How does an antibody grip a surface that offers it no charges to pair with? This site, on an Ig-like domain-containing protein from Adineta steineri, consists of tyrosines, small polar residues and scattered hydrophobic side chains, spread over loops and strands.

The target sequence is: MNDVTRLATAGSGLTSDYSLFSTGTWVRFSGAGGTQIITSSPGLYHCTAQYSGWYSGSLPSSGETVNGTVCYTYSASSCYYANIISVTNCGSFYVYDLVNPSMSYMRYCTV

The starting antibody variable domains are: VH: QVQLQESGPGLVAPSQSLSITCTVSGFSLTDYDVNWVRQPPGKGLEWLGMIQYDGDTNYNSALKSRLSISKDNSKSQVFLKMNSLHTDDTARYYCARTGDFLKLYWGQGTTLTVSS VL: DIVLTQSPASLSASVGETVTITCRASGNLNYNLAWYQQKQGKSPQLLVYYAFNLADGVPSRFSGSGSGTQYSLKINSLQPDDFGSYYCQHQDNHLLTFGGGTKLEIK

Backbone model:
Amino acid sequence: MNDVTRLATAGSGLTSDYSLFSTGTWVRFSGAGGTQIITSSPGLYHCTAQYSGWYSGSLPSSGETVNGTVCYTYSASSCYYANIISVTNCGSFYVYDLVNPSMSYMRYCTV
Amino acid sequence: QVQLQESGPGLVAPSQSLSITCTVSGFSLTDYDVNWVRQPPGKGLEWLGMIQYDGDTNYNSALKSRLSISKDNSKSQVFLKMNSLHTDDTARYYCARTGDFLKLYWGQGTTLTVSS
Amino acid sequence: DIVLTQSPASLSASVGETVTITCRASGNLNYNLAWYQQKQGKSPQLLVYYAFNLADGVPSRFSGSGSGTQYSLKINSLQPDDFGSYYCQHQDNHLLTFGGGTKLEIK
């Protein structure tokens, strides 16, 4: 995926990830739209969404796969909602087995 | 320290209206959602509704026609209003704040008795 | 709307026993499930959040487990202080749902 509206530096919007992903189909972020899910909360109103999704889990070593938590920022909470994803380290980039967030206006944010 | 305290009339006649106030401290109402939950004597917990940090409201669909939730952010108060009371509305009424990981932080509750 | 079905509705057990309370959901909760303990005359107290995490001050003999539509609360080595009611709870799209509760009585 290469989508600059998903960058953690992108502003507010009404975009949602609630219907975009299929479990078992691994995703790579690339290009100007960022190369990985951001690993700290960017705060509310980023990634052209309302509730910013960020990866709070451990990152895998090269060649390894881990399950980790994505947190979504909502109001003053950096982790109001959460879901579990899988992350694989392919050496020079990460791939993600993403799930759809359970609410509107929640989005995985990239850097 | 997060604290919530409910206050209400205690006893109300059928067909009248209930007004309960939740006074909060240790957080701002512009930062967190607040829920209302009741528990009839000897029965389980029933969610009534919430007011979101930005003022939007959500209600239990079975009770929606009788409920109104509002707040005054500057006074740190959340209000529950319920019309057309029945004896079945006799319960302990709680307010509860939703926080990280959807954790609820509860008040002590206030008892409402609906009786002639 | 998500419906939570707790079982059993009531349970009697002796001090020192291990018990398990279950919560079945009508849809995937994605680990957004909490367990609350309520002693008679008291407000509910958080035991477990995000399906697995013990709240501060909760003894390690409590544990949560589950995924998808089925979750459990396990209490090892029951103590006299553990009797009361237990509720599972979920929130989705700003709608909260409680399970029907489980009353735990110590023999």

Structures and outcomes here are computed, not measured, with each verdict resting on how a predicted interface scores. HC and LC mark the binder's heavy and light chains, each numbered sequentially; residues without either prefix belong to the target. Each variant is compared with the working design, the best so far.

What does LC Asp92Ile do in CDR-L3, where the aspartate only grazes Ser102 and Met103? The modelled interface improves, and this becomes the working design. Isoleucine packs against Met103, taking over from LC His94, while HC Asp100 gains hydrogen bonds to the Ser78 and Cys79 backbone. A hydrocarbon probably suits the methionine better than a carboxylate does.

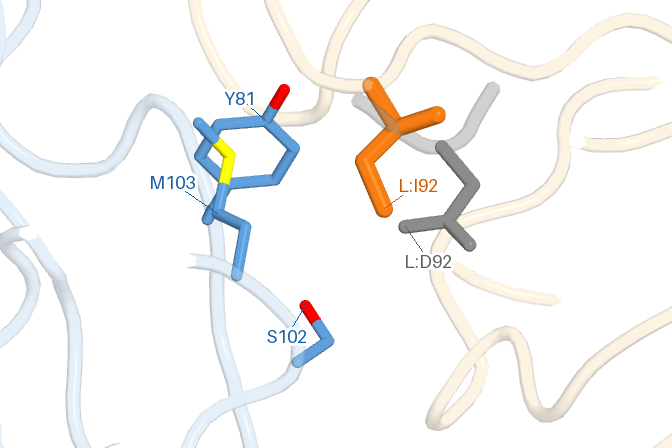
LC Asp92Ile beside Tyr81, Ser102 and Met103, with the old side chain gray, the new one orange and target residues blue. In every panel, a dashed line is a polar contact in that particular model; the text goes by what most predictions agree on, which may be fewer bonds.

How does HC Leu102Met fare in CDR-H3, where leucine lies against Tyr80 and Tyr81 and bonds to Tyr80 backbone to backbone? The ranking holds steady, so leucine stays. Methionine reproduces these contacts, as a similarly sized hydrophobic residue might.

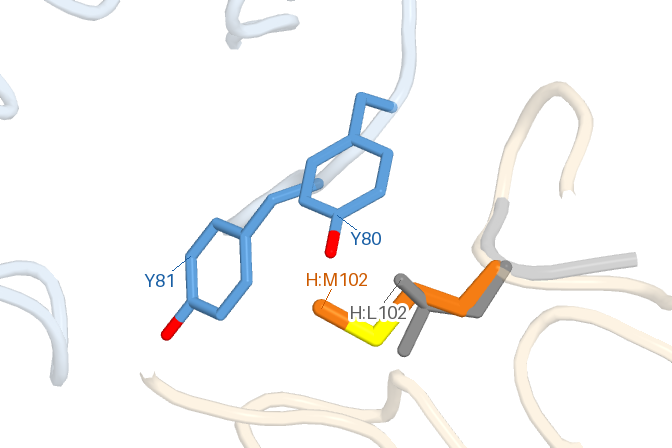
HC Leu102Met beside Tyr80 and Tyr81.

What if HC Leu102Val shortens the side chain touching those tyrosines? The variant ranks about level and is set aside. Valine keeps the packing and the backbone bond, suggesting that leucine's extra length contributes little.

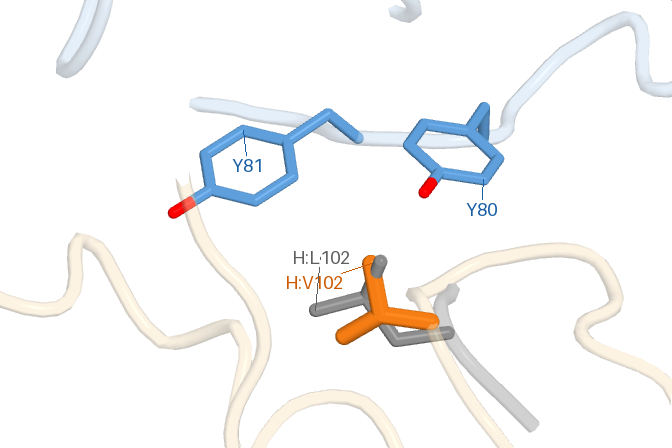
HC Leu102Val beside Tyr80 and Tyr81.

What comes of LC Asn32Phe in CDR-L1, where asparagine touches Tyr81 and hydrogen-bonds to the Ala82 backbone? It ranks lower and is dropped. The ring packs on both residues but cannot supply that bond, and HC Asp100 loses its bonds to the Ser78 and Cys79 backbone. The added packing apparently fails to repay these polar losses.

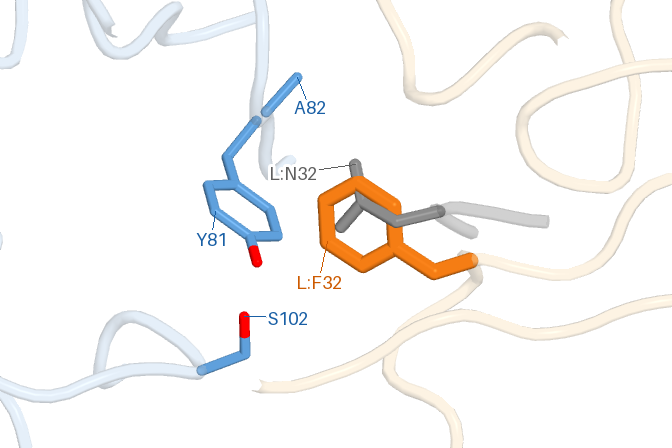
LC Asn32Phe beside Tyr81, Ala82 and Ser102.

How does LC Tyr50Trp compare, enlarging a CDR-L2 ring that rests on Ala82? The ranking barely moves, and tyrosine remains. Tryptophan also reaches Thr69, Asn83 and Ile84, so there seems to be room here, but wider contact brings no evident gain.

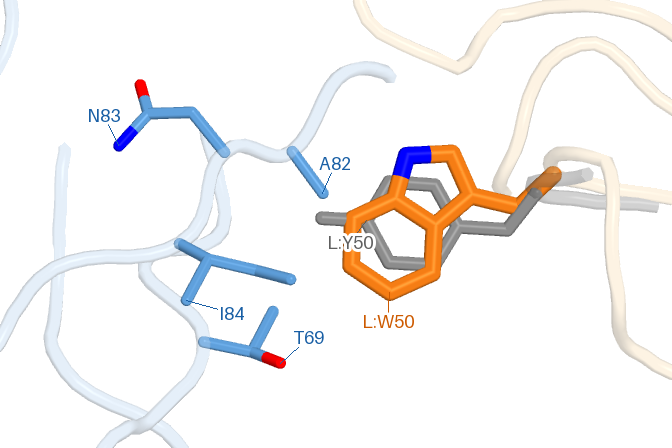
LC Tyr50Trp beside Thr69, Ala82, Asn83 and Ile84.

In CDR-H2, what follows from HC Tyr53Phe, given that the tyrosine hydrogen-bonds to Tyr45 and packs on Tyr74 and Ser75? The variant ranks higher and is carried forward. Phenylalanine gives up the bond, keeps the packing and adds Leu44. A fully nonpolar ring may suit that leucine better than one tipped with a hydroxyl.

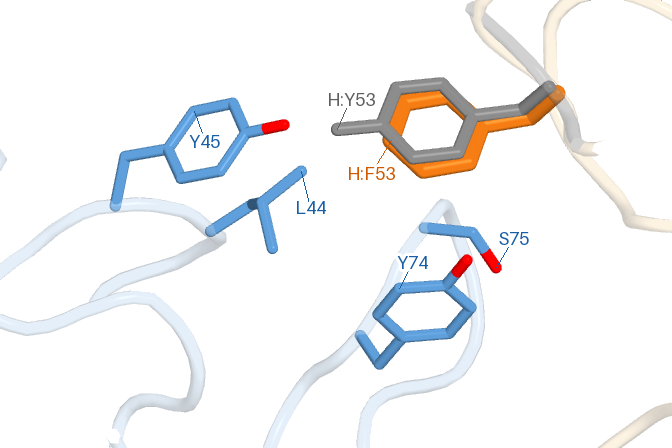
HC Tyr53Phe beside Leu44, Tyr45, Tyr74 and Ser75.

What about LC Gln91Glu, where the CDR-L3 glutamine hydrogen-bonds to Tyr80 and, through its own backbone, to Tyr81? The modelled interface improves, so glutamate joins the working design. Both bonds survive, and it also packs against Tyr80. A carboxylate plausibly accepts a tyrosine's hydrogen bond more strongly than an amide does.

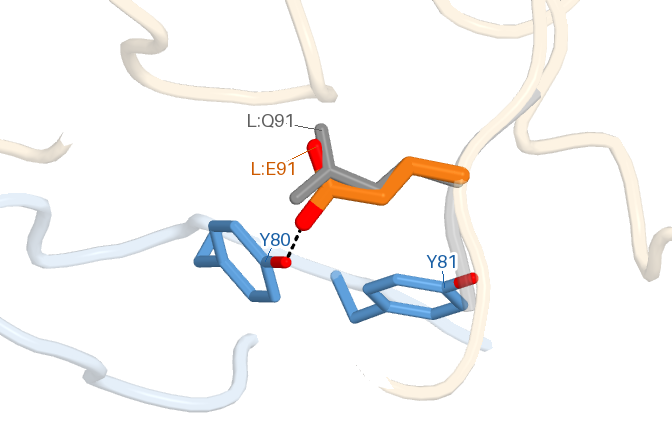
LC Gln91Glu beside Tyr80 and Tyr81.

What happens with HC Tyr32Ser, replacing a CDR-H1 ring that leans on Ala76? This variant ranks far lower and is discarded. Serine merely brushes Ser75, while HC Asp31 loses its backbone bond with Ala76 and HC Asp100 its bond to Ser78. The ring likely braces the binder against this loop.

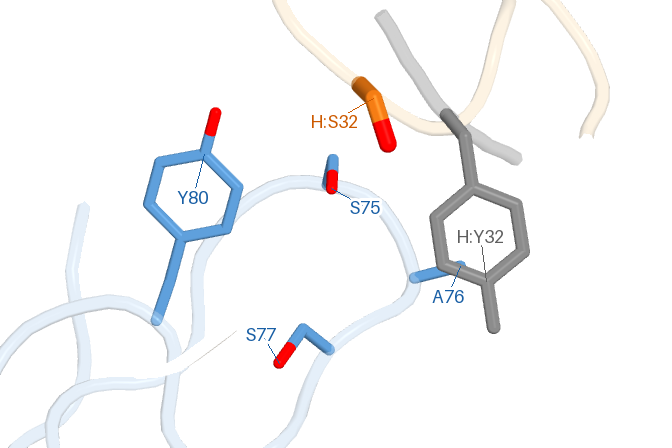
HC Tyr32Ser beside Ser75, Ala76, Ser77 and Tyr80.

How does LC Tyr50Leu perform in place of the ring on Ala82? The modelled interface deteriorates, and tyrosine is retained. Leucine touches Ala82 and Ile84, but the heavy chain's contacts with Ala76 and Leu44 disappear. Since tryptophan is tolerated, a broad aromatic face may help seat the whole antibody.

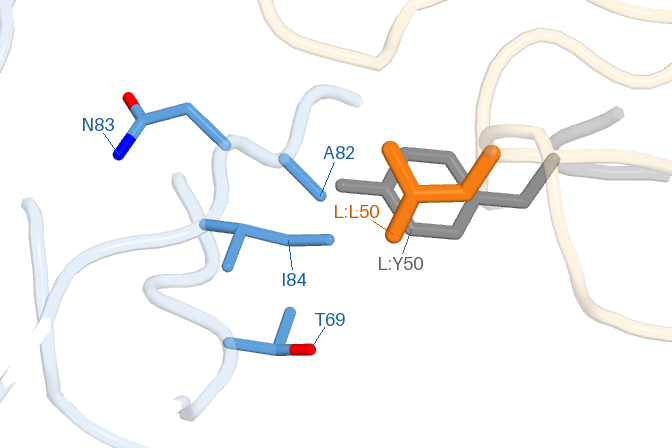
LC Tyr50Leu beside Thr69, Ala82, Asn83 and Ile84.

Does HC Leu102Met, at the contact with Tyr80 and Tyr81, behave differently in the updated working design? There is again no appreciable change, and leucine stays. Methionine makes the same contacts, and the loss of LC Glu91's backbone bond to Tyr81 carries no visible cost.

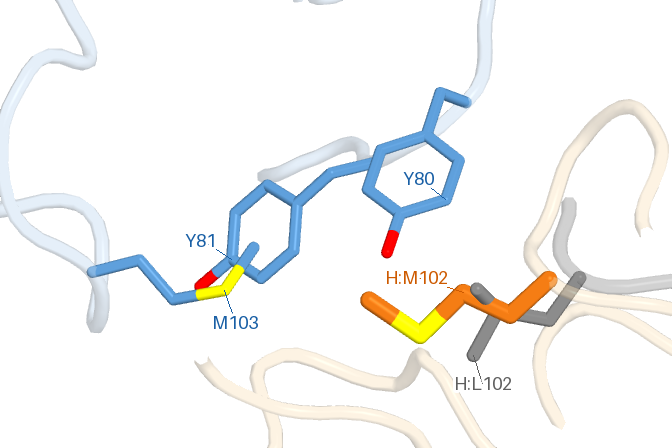
HC Leu102Met beside Tyr80, Tyr81 and Met103.

What does HC Asp100Ala do in CDR-H3, where aspartate packs on Ser77 and Cys79 and hydrogen-bonds to the Ser78 and Cys79 backbone? The ranking falls steeply, and the substitution is rejected. The antibody shifts, leaving alanine with a backbone bond to Tyr80 and pulling CDR-H1 off Ala76. The carboxylate probably anchors the loop by accepting bonds from its backbone amides.

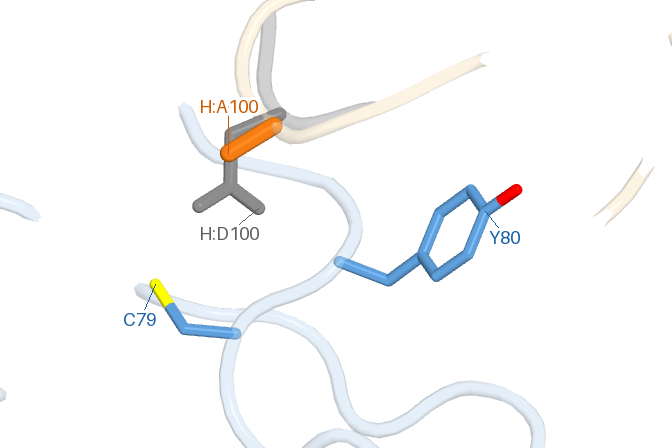
HC Asp100Ala beside Cys79 and Tyr80, with the old binder laid onto the new pose.

And HC Asp100Trp, which puts a large ring where aspartate meets Ser77, Ser78 and Cys79? It too ranks far lower, so aspartate remains. Tryptophan packs on Cys79 and Ala82, but the pose moves and the Ala76 contacts vanish again. Small and large replacements both lose the side-chain hydrogen bonds, which points to chemistry more than size.

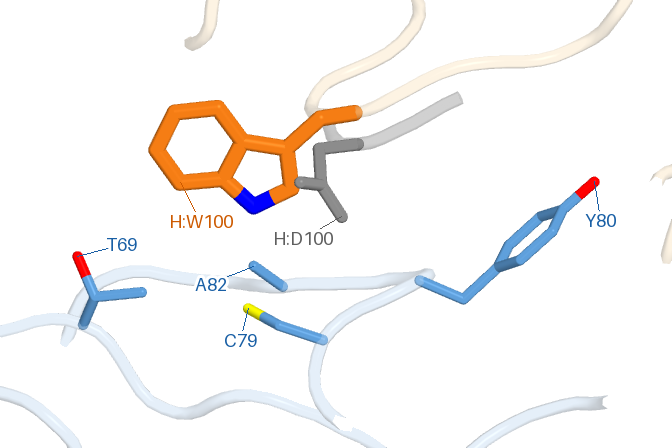
HC Asp100Trp beside Thr69, Cys79, Tyr80 and Ala82, with the old binder laid onto the new pose.

What results from HC Thr98Ile, at a CDR-H3 threonine that rests against Tyr80? The modelled interface deteriorates sharply, and threonine is kept. No reliable binding arrangement emerges, so contacts cannot explain the result. Crowding or the missing hydroxyl could be responsible.

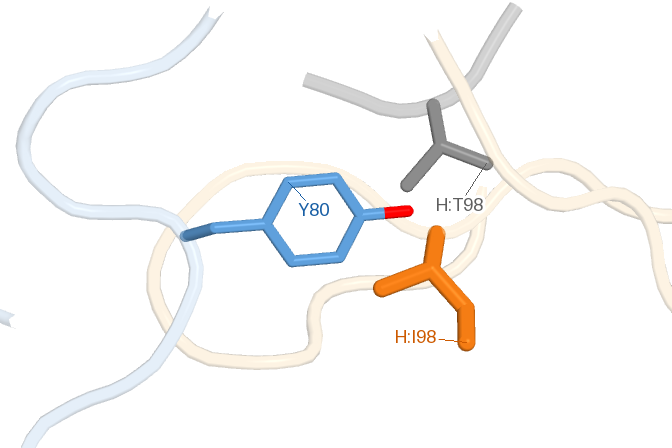
HC Thr98Ile beside Tyr80.

How does the polar substitution HC Leu102Gln fare where leucine meets Tyr80 and Tyr81? It ranks about the same and is not adopted. Glutamine packs on both rings and bonds to the Tyr80 backbone through its side chain, though LC Asn32 loses its contacts and LC Glu91 its bond to Tyr81. This position appears to accept varied chemistry.

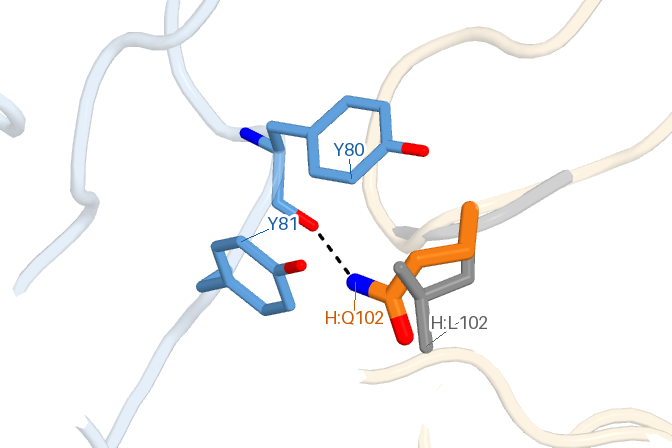
HC Leu102Gln beside Tyr80 and Tyr81.

What is the effect of LC His94Tyr in CDR-L3, where histidine sits against Tyr74? The variant ranks far lower and goes no further. Tyrosine keeps that contact, adds Tyr81 and Met103, and bonds to the Ser104 backbone, yet the heavy chain loses Ala76 and Leu44. The longer side chain may win its local contacts by displacing the rest of the binder.

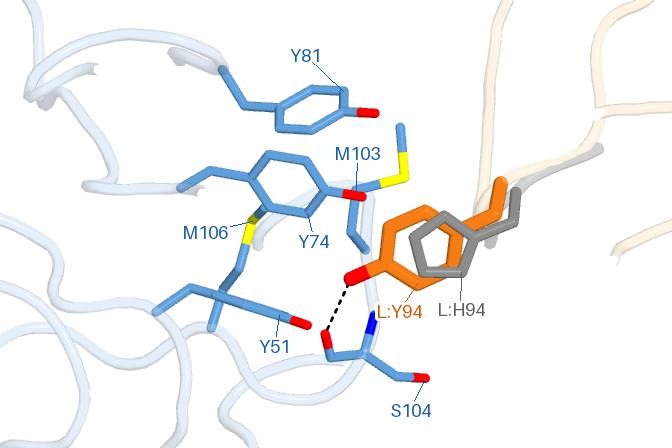
LC His94Tyr beside Tyr51, Tyr74, Tyr81, Met103, Ser104 and Met106, with the old binder laid onto the new pose.

What does HC Gln52Arg bring to CDR-H2, where glutamine hydrogen-bonds to Tyr74? It ranks higher and becomes the working design. Arginine keeps the bond and also packs on Tyr74, while LC His94 gains contacts with Tyr51 and Tyr80, including a hydrogen bond to the latter. The flat, charged guanidinium group may pair favorably with the aromatic ring.

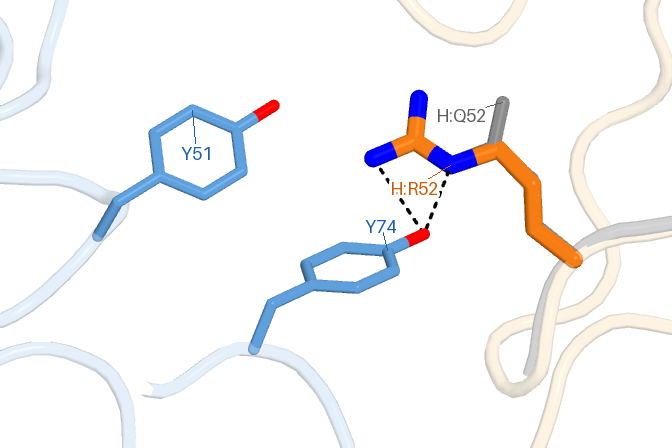
HC Gln52Arg beside Tyr51 and Tyr74.

The best design overall carries HC Gln52Arg/Tyr53Phe and LC Gln91Glu/Asp92Ile. It ranks far higher than the start, and its interface is predicted with confidence.

Its sequences are: VH: QVQLQESGPGLVAPSQSLSITCTVSGFSLTDYDVNWVRQPPGKGLEWLGMIRFDGDTNYNSALKSRLSISKDNSKSQVFLKMNSLHTDDTARYYCARTGDFLKLYWGQGTTLTVSS VL: DIVLTQSPASLSASVGETVTITCRASGNLNYNLAWYQQKQGKSPQLLVYYAFNLADGVPSRFSGSGSGTQYSLKINSLQPDDFGSYYCQHEINHLLTFGGGTKLEIK

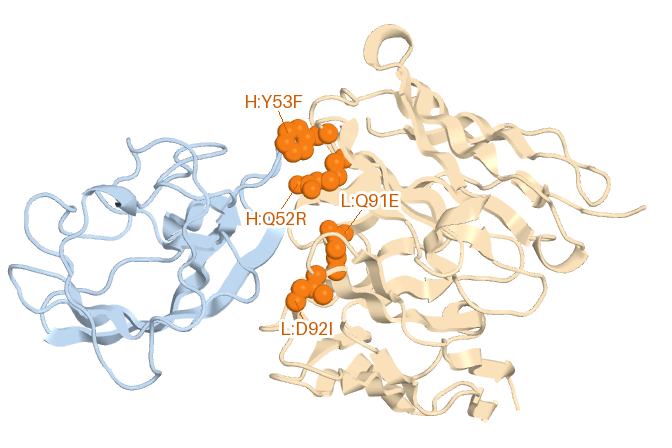
The whole final complex, with the target pale blue, the binder pale orange and side chains that differ from the start as orange spheres.

What, then, does this target want? The predictions favor a binder that holds the stretch from Tyr74 to Ala82 by both its backbone and its rings. For the backbone, they favor aspartate at HC 100 against Ser78 and Cys79, main-chain pairing from HC Phe101 and HC Leu102, and asparagine over phenylalanine at LC 32. For the rings, they favor arginine at HC 52 against Tyr74, glutamate at LC 91 and threonine at HC 98 against Tyr80, and a compact histidine at LC 94.

Around this core, the models prefer phenylalanine at HC 53 beside Leu44, isoleucine at LC 92 beside Met103, tyrosine at HC 32 on Ala76 and an aromatic residue at LC 50 on Ala82. HC 102 accepts leucine, methionine, valine or glutamine. The predictions argue against removing the HC 100 carboxylate, stripping the rings from HC 32 or LC 50, and enlarging HC 98 or LC 94. Above all, they warn against gaining local contacts at the expense of the heavy chain's hold on the loop from Ala76 to Cys79.